# Side-chain replacements in a minibinder against an enterobacterial FaeA-like protein

Target, the FaeA-like protein from Enterobacteriaceae: MRSQPDCYEKIIRFMEERNASISPLKTREIADGCEMSVYLALYYLRELHRQHIVEPDRSGKGSAIYWHLVN

Starting minibinder, 77 residues: EIFMERIKREIRRILRELGTYSPEMEEKGLDLFEEVLERFYERNGDKAEGEKEFERIGNENLDIIVRDLREAIEENQ

Structure prediction before any mutation:
Amino acid sequence: MRSQPDCYEKIIRFMEERNASISPLKTREIADGCEMSVYLALYYLRELHRQHIVEPDRSGKGSAIYWHLVN
Amino acid sequence: EIFMERIKREIRRILRELGTYSPEMEEKGLDLFEEVLERFYERNGDKAEGEKEFERIGNENLDIIVRDLREAIEENQ
């Protein structure tokens, strides 16, 4: 397992590369792009949310969770 | 990895039991799993002190996660 700072940085860089402030990304897309499990990606995304770096965007019941970068 | 392979197997098993298996339905099952995980994290994530403990909590509660996933898949039918 990589260090926690590396995983946070991987997620932010991936989201920046995909312009996630405008085009939100699914948890699975982020996990795949960062080479981590969905379970662990969700842990990091929730931590980034508490720090006000990302926000979840729920489009409806039974749909995937999308995340966008906060400006 | 082993955790996610079990989840994928459980999704396939549930869909076959319901008679609705297709690759499209399996993908929908994975989307529903994300929602189940979000609720699980809301209940348990603030209690974890780091990723190791969060992984341990997930493994300890895997049967509950699978049950919630089954309910979500059934509701989506």

The binder's second helix runs past the target's basic Lys26, Arg28, Arg46 and Arg58 and its Gly62–Ile65 loop. All three binder helices reach a helical target patch comprising Val38, Tyr39, Leu42 and Tyr43.

All structures and binding changes come from a computational model, not from measurement. Each candidate is compared with the reference, the best design so far, and its replacements are carried forward only where stated.

## G58L

Binder Gly58, in the third helix, hydrogen-bonds through its backbone to target Tyr39. With G58L, predicted binding holds steady. Leucine rests against Tyr39, but binder Phe40 loses that ring and binder Met4 leaves target Val38, so gains and losses may cancel.

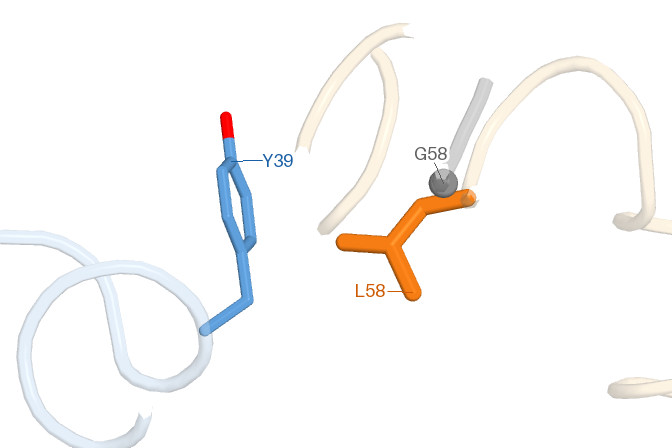
G58L beside target Tyr39, with the old side chain gray, the new one orange and target residues blue. Each close-up shows one of several predicted models, with close polar atoms joined by dashes; some don't hold up in repeat predictions, and the text doesn't count them.

## E42D

Binder Glu42, in the second helix, only grazes target Arg46. When E42D is introduced, modelled binding is essentially unchanged. Aspartate forms a salt bridge with Arg46, which apparently adds little.

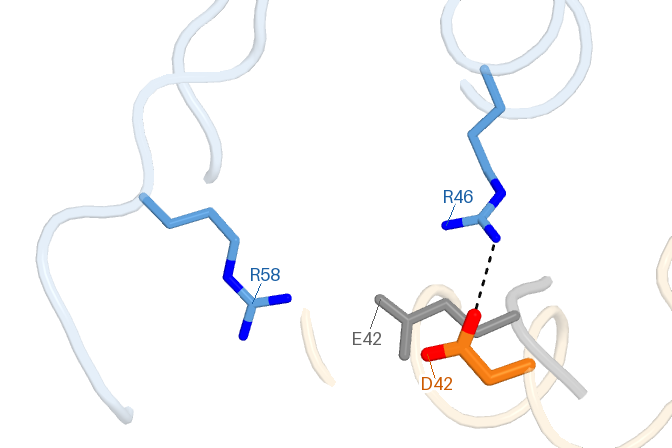
E42D with target Arg46 and Arg58.

## E27D

Binder Glu27, in the second helix, forms a salt bridge with target Arg28. For the E27D variant, the predicted strength of binding grows, and this candidate becomes the reference. Aspartate keeps the bridge, while binder Phe54 gains contact with target Leu42 and Arg46. The shorter acid may hold the same charge pair with less loss of flexibility.

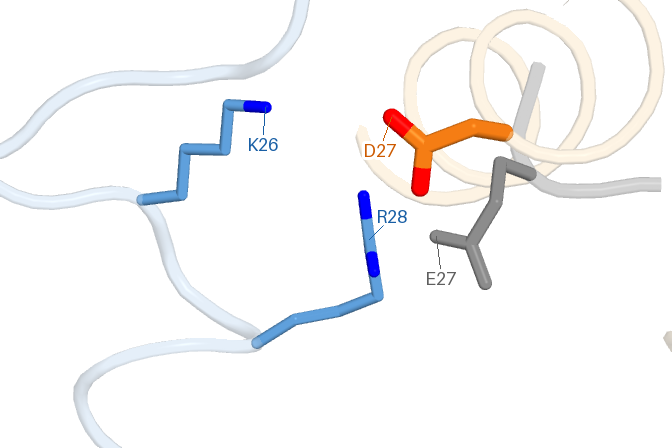
E27D with target Lys26 and Arg28.

## E34Q and G50I

Binder Glu34, in the second helix, pairs with target Arg28 and hydrogen-bonds to the target backbone at Thr27 and Arg28. Binder Gly50, in a loop, brushes target Tyr43. Applied together, E34Q and G50I are predicted to be highly detrimental to binding. No reliable bound arrangement emerges. Lost charge or a crowded loop could be responsible.

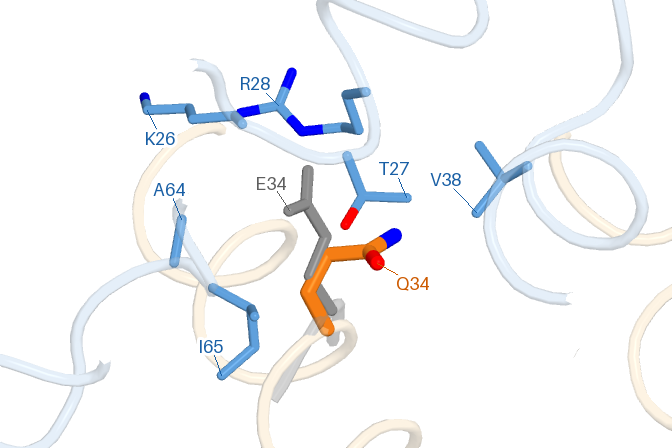
E34Q laid onto the reference pose, with target residues including Thr27, Arg28 and Ala64.

## F54L

Binder Phe54, in the third helix, lies against target Tyr39, Leu42, Tyr43 and Arg46. The F54L variant is expected to bind worse. Leucine retains both tyrosines but loses Leu42 and Arg46, suggesting that covering these two residues matters.

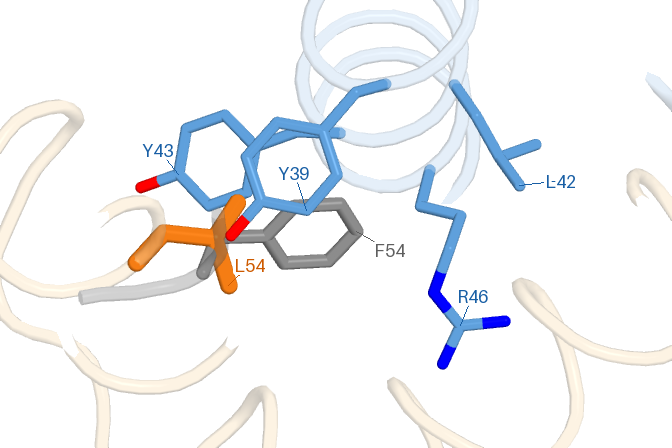
F54L with target Tyr39, Leu42, Tyr43 and Arg46.

## D46K and F54V

Binder Asp46, in a loop, forms salt bridges with target Arg46 and Arg50, while binder Phe54 covers the tyrosine patch. With D46K and F54V, predicted binding weakens. Lysine finds no stable partner, and valine reaches only target Tyr39 and Tyr43. Either the charge reversal or the reduced packing could account for the loss.

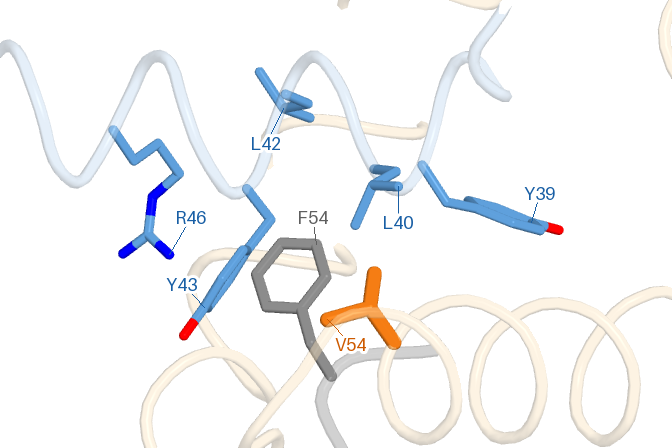
F54V with target Tyr39, Leu40, Leu42, Tyr43 and Arg46.

## F54S

This replacement removes the binder ring that spans target Tyr39, Leu42, Tyr43 and Arg46. When F54S is introduced, computed binding is weakened. Serine touches Tyr43 and bonds to Tyr39 through its backbone, but is probably too small to cover the patch.

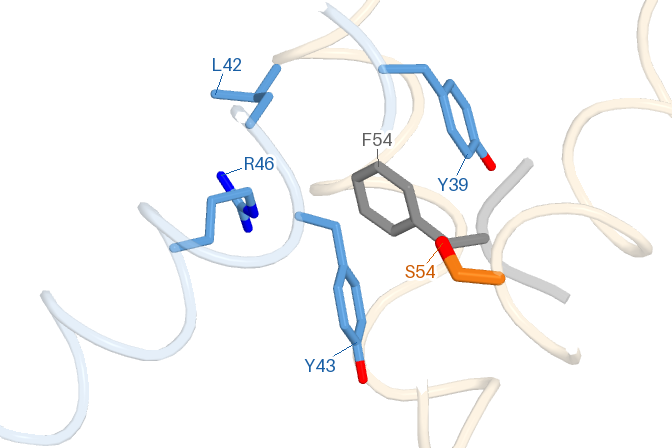
F54S with target Tyr39, Leu42, Tyr43 and Arg46.

## L30Y and G50V

Binder Leu30, in the second helix, leans on target Arg28, and binder Gly50 lies at the edge of target Tyr43. For the variant with L30Y and G50V, the predicted strength of binding shrinks sharply. The binder cannot be placed with confidence. Both candidates that put a branched residue at position 50 behave this way, hinting that the loop needs glycine, although neither isolates that replacement.

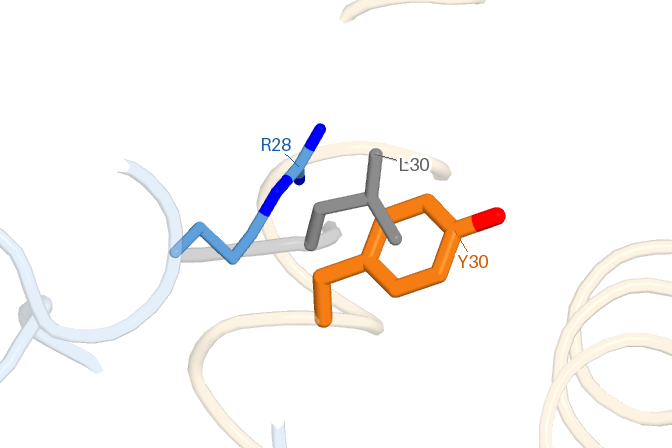
L30Y with target Arg28.

## E1S

Binder Glu1, at the amino terminus, has no lasting target contact. Applied to this binder, E1S is predicted to be neutral for binding. Serine also has none, consistent with a position outside the interface.

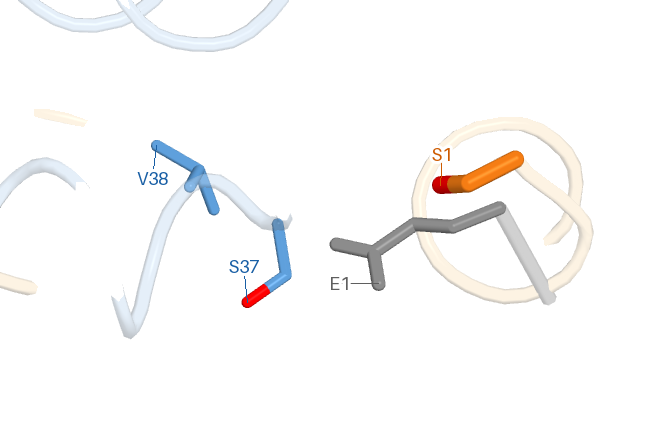
E1S with target Ser37 and Val38.

## D31A

Binder Asp31, in the second helix, forms salt bridges with target Lys26 and Arg28 and touches target Ala64. The D31A variant is expected to bind less well. Alanine keeps only marginal contact with Ala64, and the missing charge pairs are the likely cause.

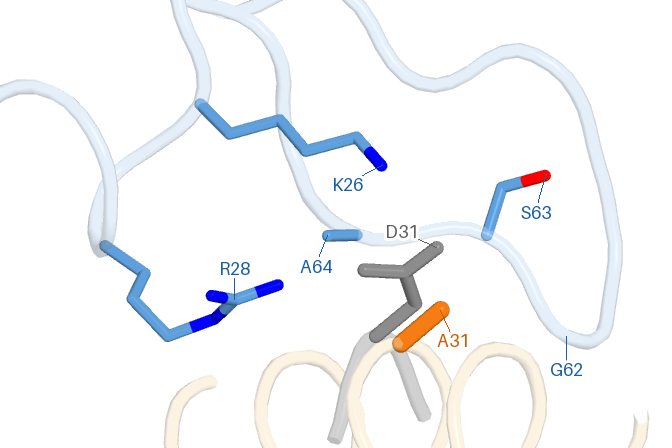
D31A with target Lys26, Arg28 and Gly62–Ala64.

## D31Q

Here a longer, neutral amide replaces the same binder aspartate, the partner of target Lys26 and Arg28. With D31Q, modelled binding weakens. Glutamine scarcely reaches Arg28, and binder Glu34 also loses its bridge to that arginine. Together with the alanine result, this suggests that position 31 needs negative charge, with polarity alone being insufficient.

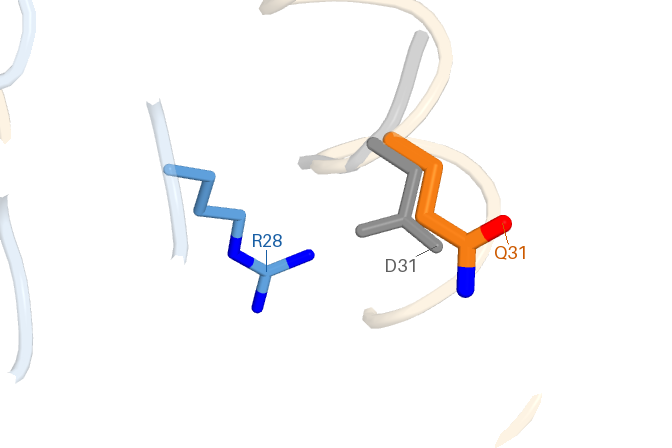
D31Q with target Arg28, the old binder laid onto the new pose.

## E38L and F54L

Binder Glu38, in the second helix, contacts target Ile65, while binder Phe54 spans target Tyr39, Leu42, Tyr43 and Arg46. When E38L and F54L are introduced, predicted binding is improved, and both enter the reference.

Binder Leu38 nestles against target Leu42, Arg46 and Ile65, and binder Leu54 against target Tyr39, Leu40 and Tyr43. Because F54L alone is unfavorable, the gain points to Leu38, by itself or in partnership with Leu54. It plausibly covers the very surface that the smaller residue at position 54 leaves open.

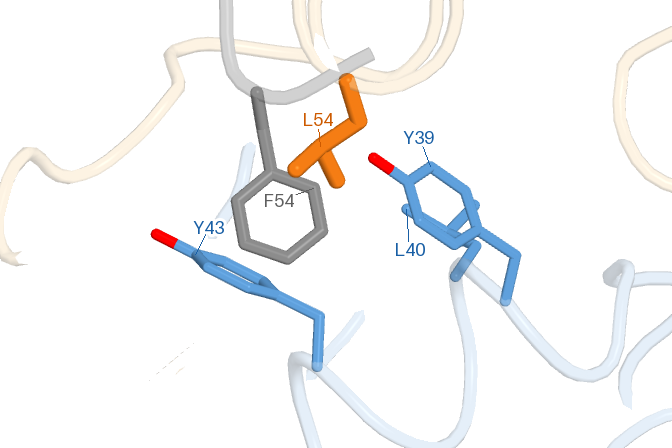
F54L with target Tyr39, Leu40 and Tyr43, the old binder laid onto the new pose.

## E35V

Binder Glu35, in the second helix, makes only glancing contact with target Ile65. For the E35V variant, the computed strength of binding falls steeply. Valine settles against Ile65, while binder Ala48 and Glu75 lose their links to target Gln4 and Lys61, respectively. The local contacts do not explain so large a loss, though valine's poor fit to helices may contribute.

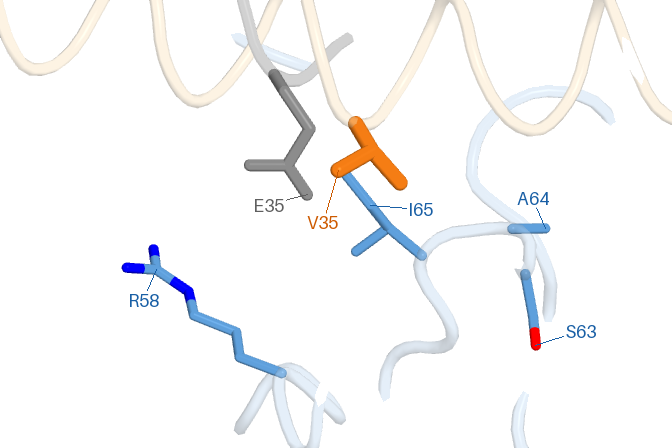
E35V with target Arg58, Ser63, Ala64 and Ile65.

## D46V

In the current reference, the binder's loop residue Asp46 has no persistent target partner. Applied to this binder, D46V is predicted to be beneficial for binding, and it is carried forward. The valine backbone hydrogen-bonds to target Arg46, and binder Leu38 gains target Arg58 and Trp67. The benefit may be indirect, arising from a change in how the loop and helix sit.

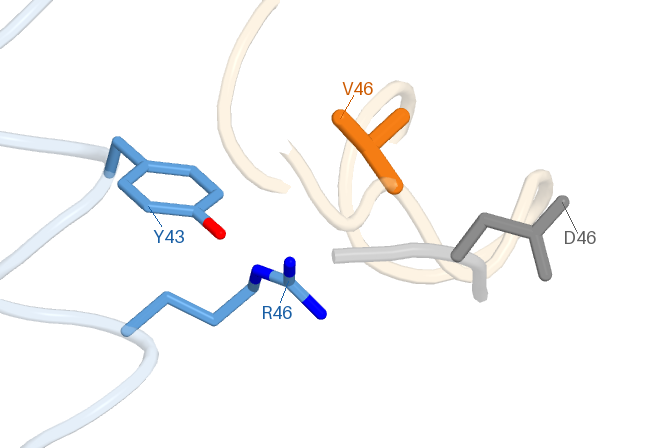
D46V with target Tyr43 and Arg46, the old binder laid onto the new pose.

## E55A

Binder Glu55, in the third helix, skims target Tyr39. The E55A variant is expected to bind about equally well. Alanine meets the ring, but presumably buries too little surface to matter.

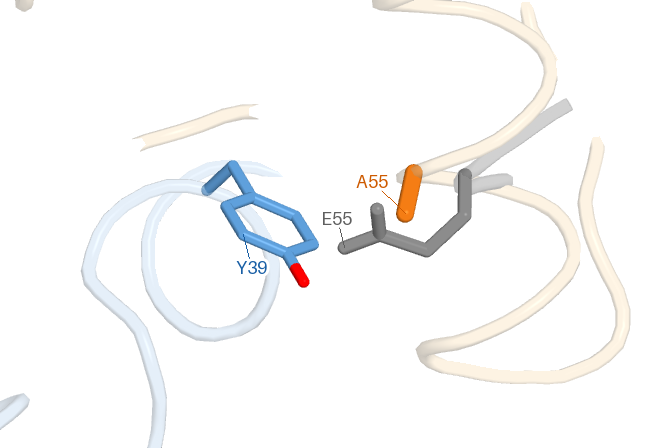
E55A with target Tyr39.

## L37Q

Binder Leu37, in the second helix, sits against target Tyr39 and Leu42. With L37Q, predicted binding improves, and the candidate becomes the reference. Glutamine keeps both contacts, and binder Phe33 now reaches target Val38. A small packing adjustment is possible, but the glutamine's own contacts do not explain the gain.

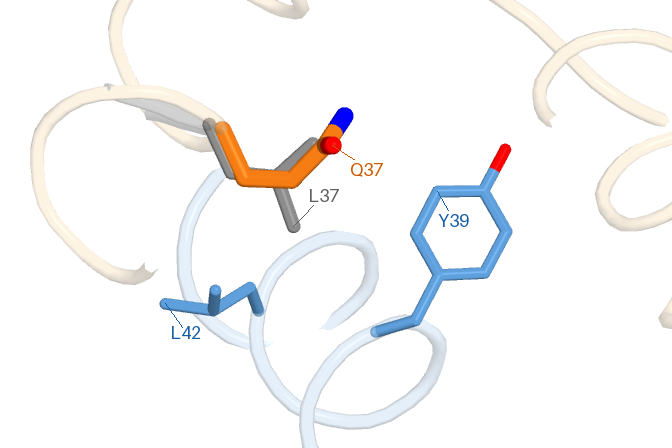
L37Q with target Tyr39 and Leu42.

## E35D

Binder Glu35 now forms a salt bridge with target Arg58. When E35D is introduced, modelled binding is weakened. Aspartate preserves the bridge, but neighboring binder Glu34 loses target Ala64. Aspartate, like valine, is shorter and less suited to a helix than glutamate, which may explain why both fare worse.

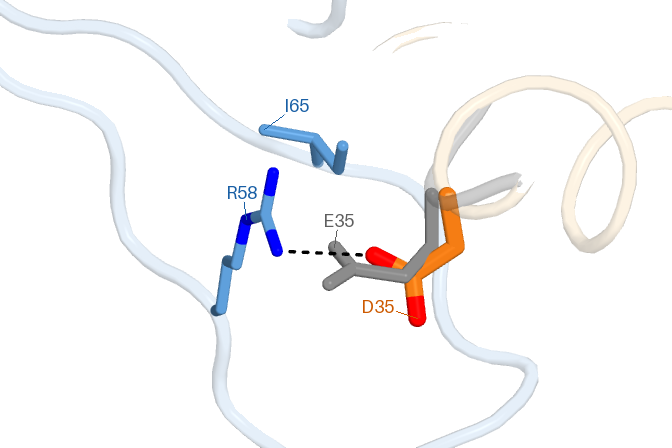
E35D with target Arg58 and Ile65.

## The resulting design

The best design carries E27D, L37Q, E38L, D46V and F54L. It is predicted to bind far better than the starting minibinder, and its interface is modelled with confidence.

Final sequence: EIFMERIKREIRRILRELGTYSPEMEDKGLDLFEEVQLRFYERNGVKAEGEKELERIGNENLDIIVRDLREAIEENQ

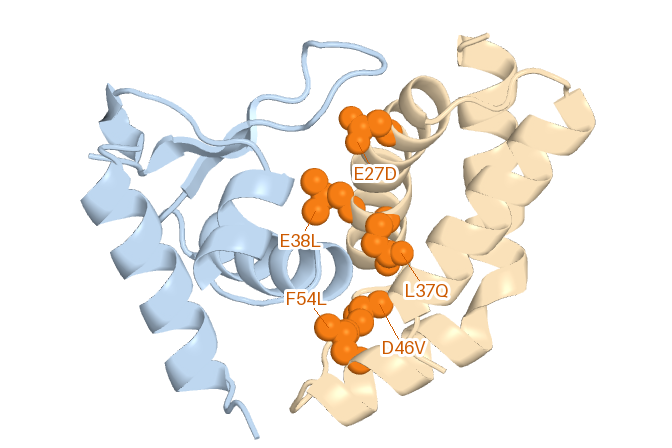
The final complex, with the target pale blue, the binder pale orange and side chains that differ from the start as orange spheres.

## What the target wants from a binder

The predictions favor acids along the binder's second helix: aspartates at 27 and 31 facing target Arg28, and glutamate at 35 facing target Arg58. Binder Glu34 hydrogen-bonds to target Thr27 and the backbone of target Ile65 and seems worth keeping, although its contribution is not isolated.

They also favor nonpolar cover over target Tyr39, Leu42, Tyr43 and the adjoining Arg46. Leucines at binder positions 38 and 54 share this role, supported by glutamine at 37 and valine at loop position 46. Binder positions 1, 42, 55 and 58 tolerate the replacements tried.

The predictions disfavor neutralizing binder Asp31, shortening binder Glu35, and shrinking position 54 without compensating packing from 38. Branched residues in place of binder Gly50 also look risky, though that evidence comes only from paired replacements.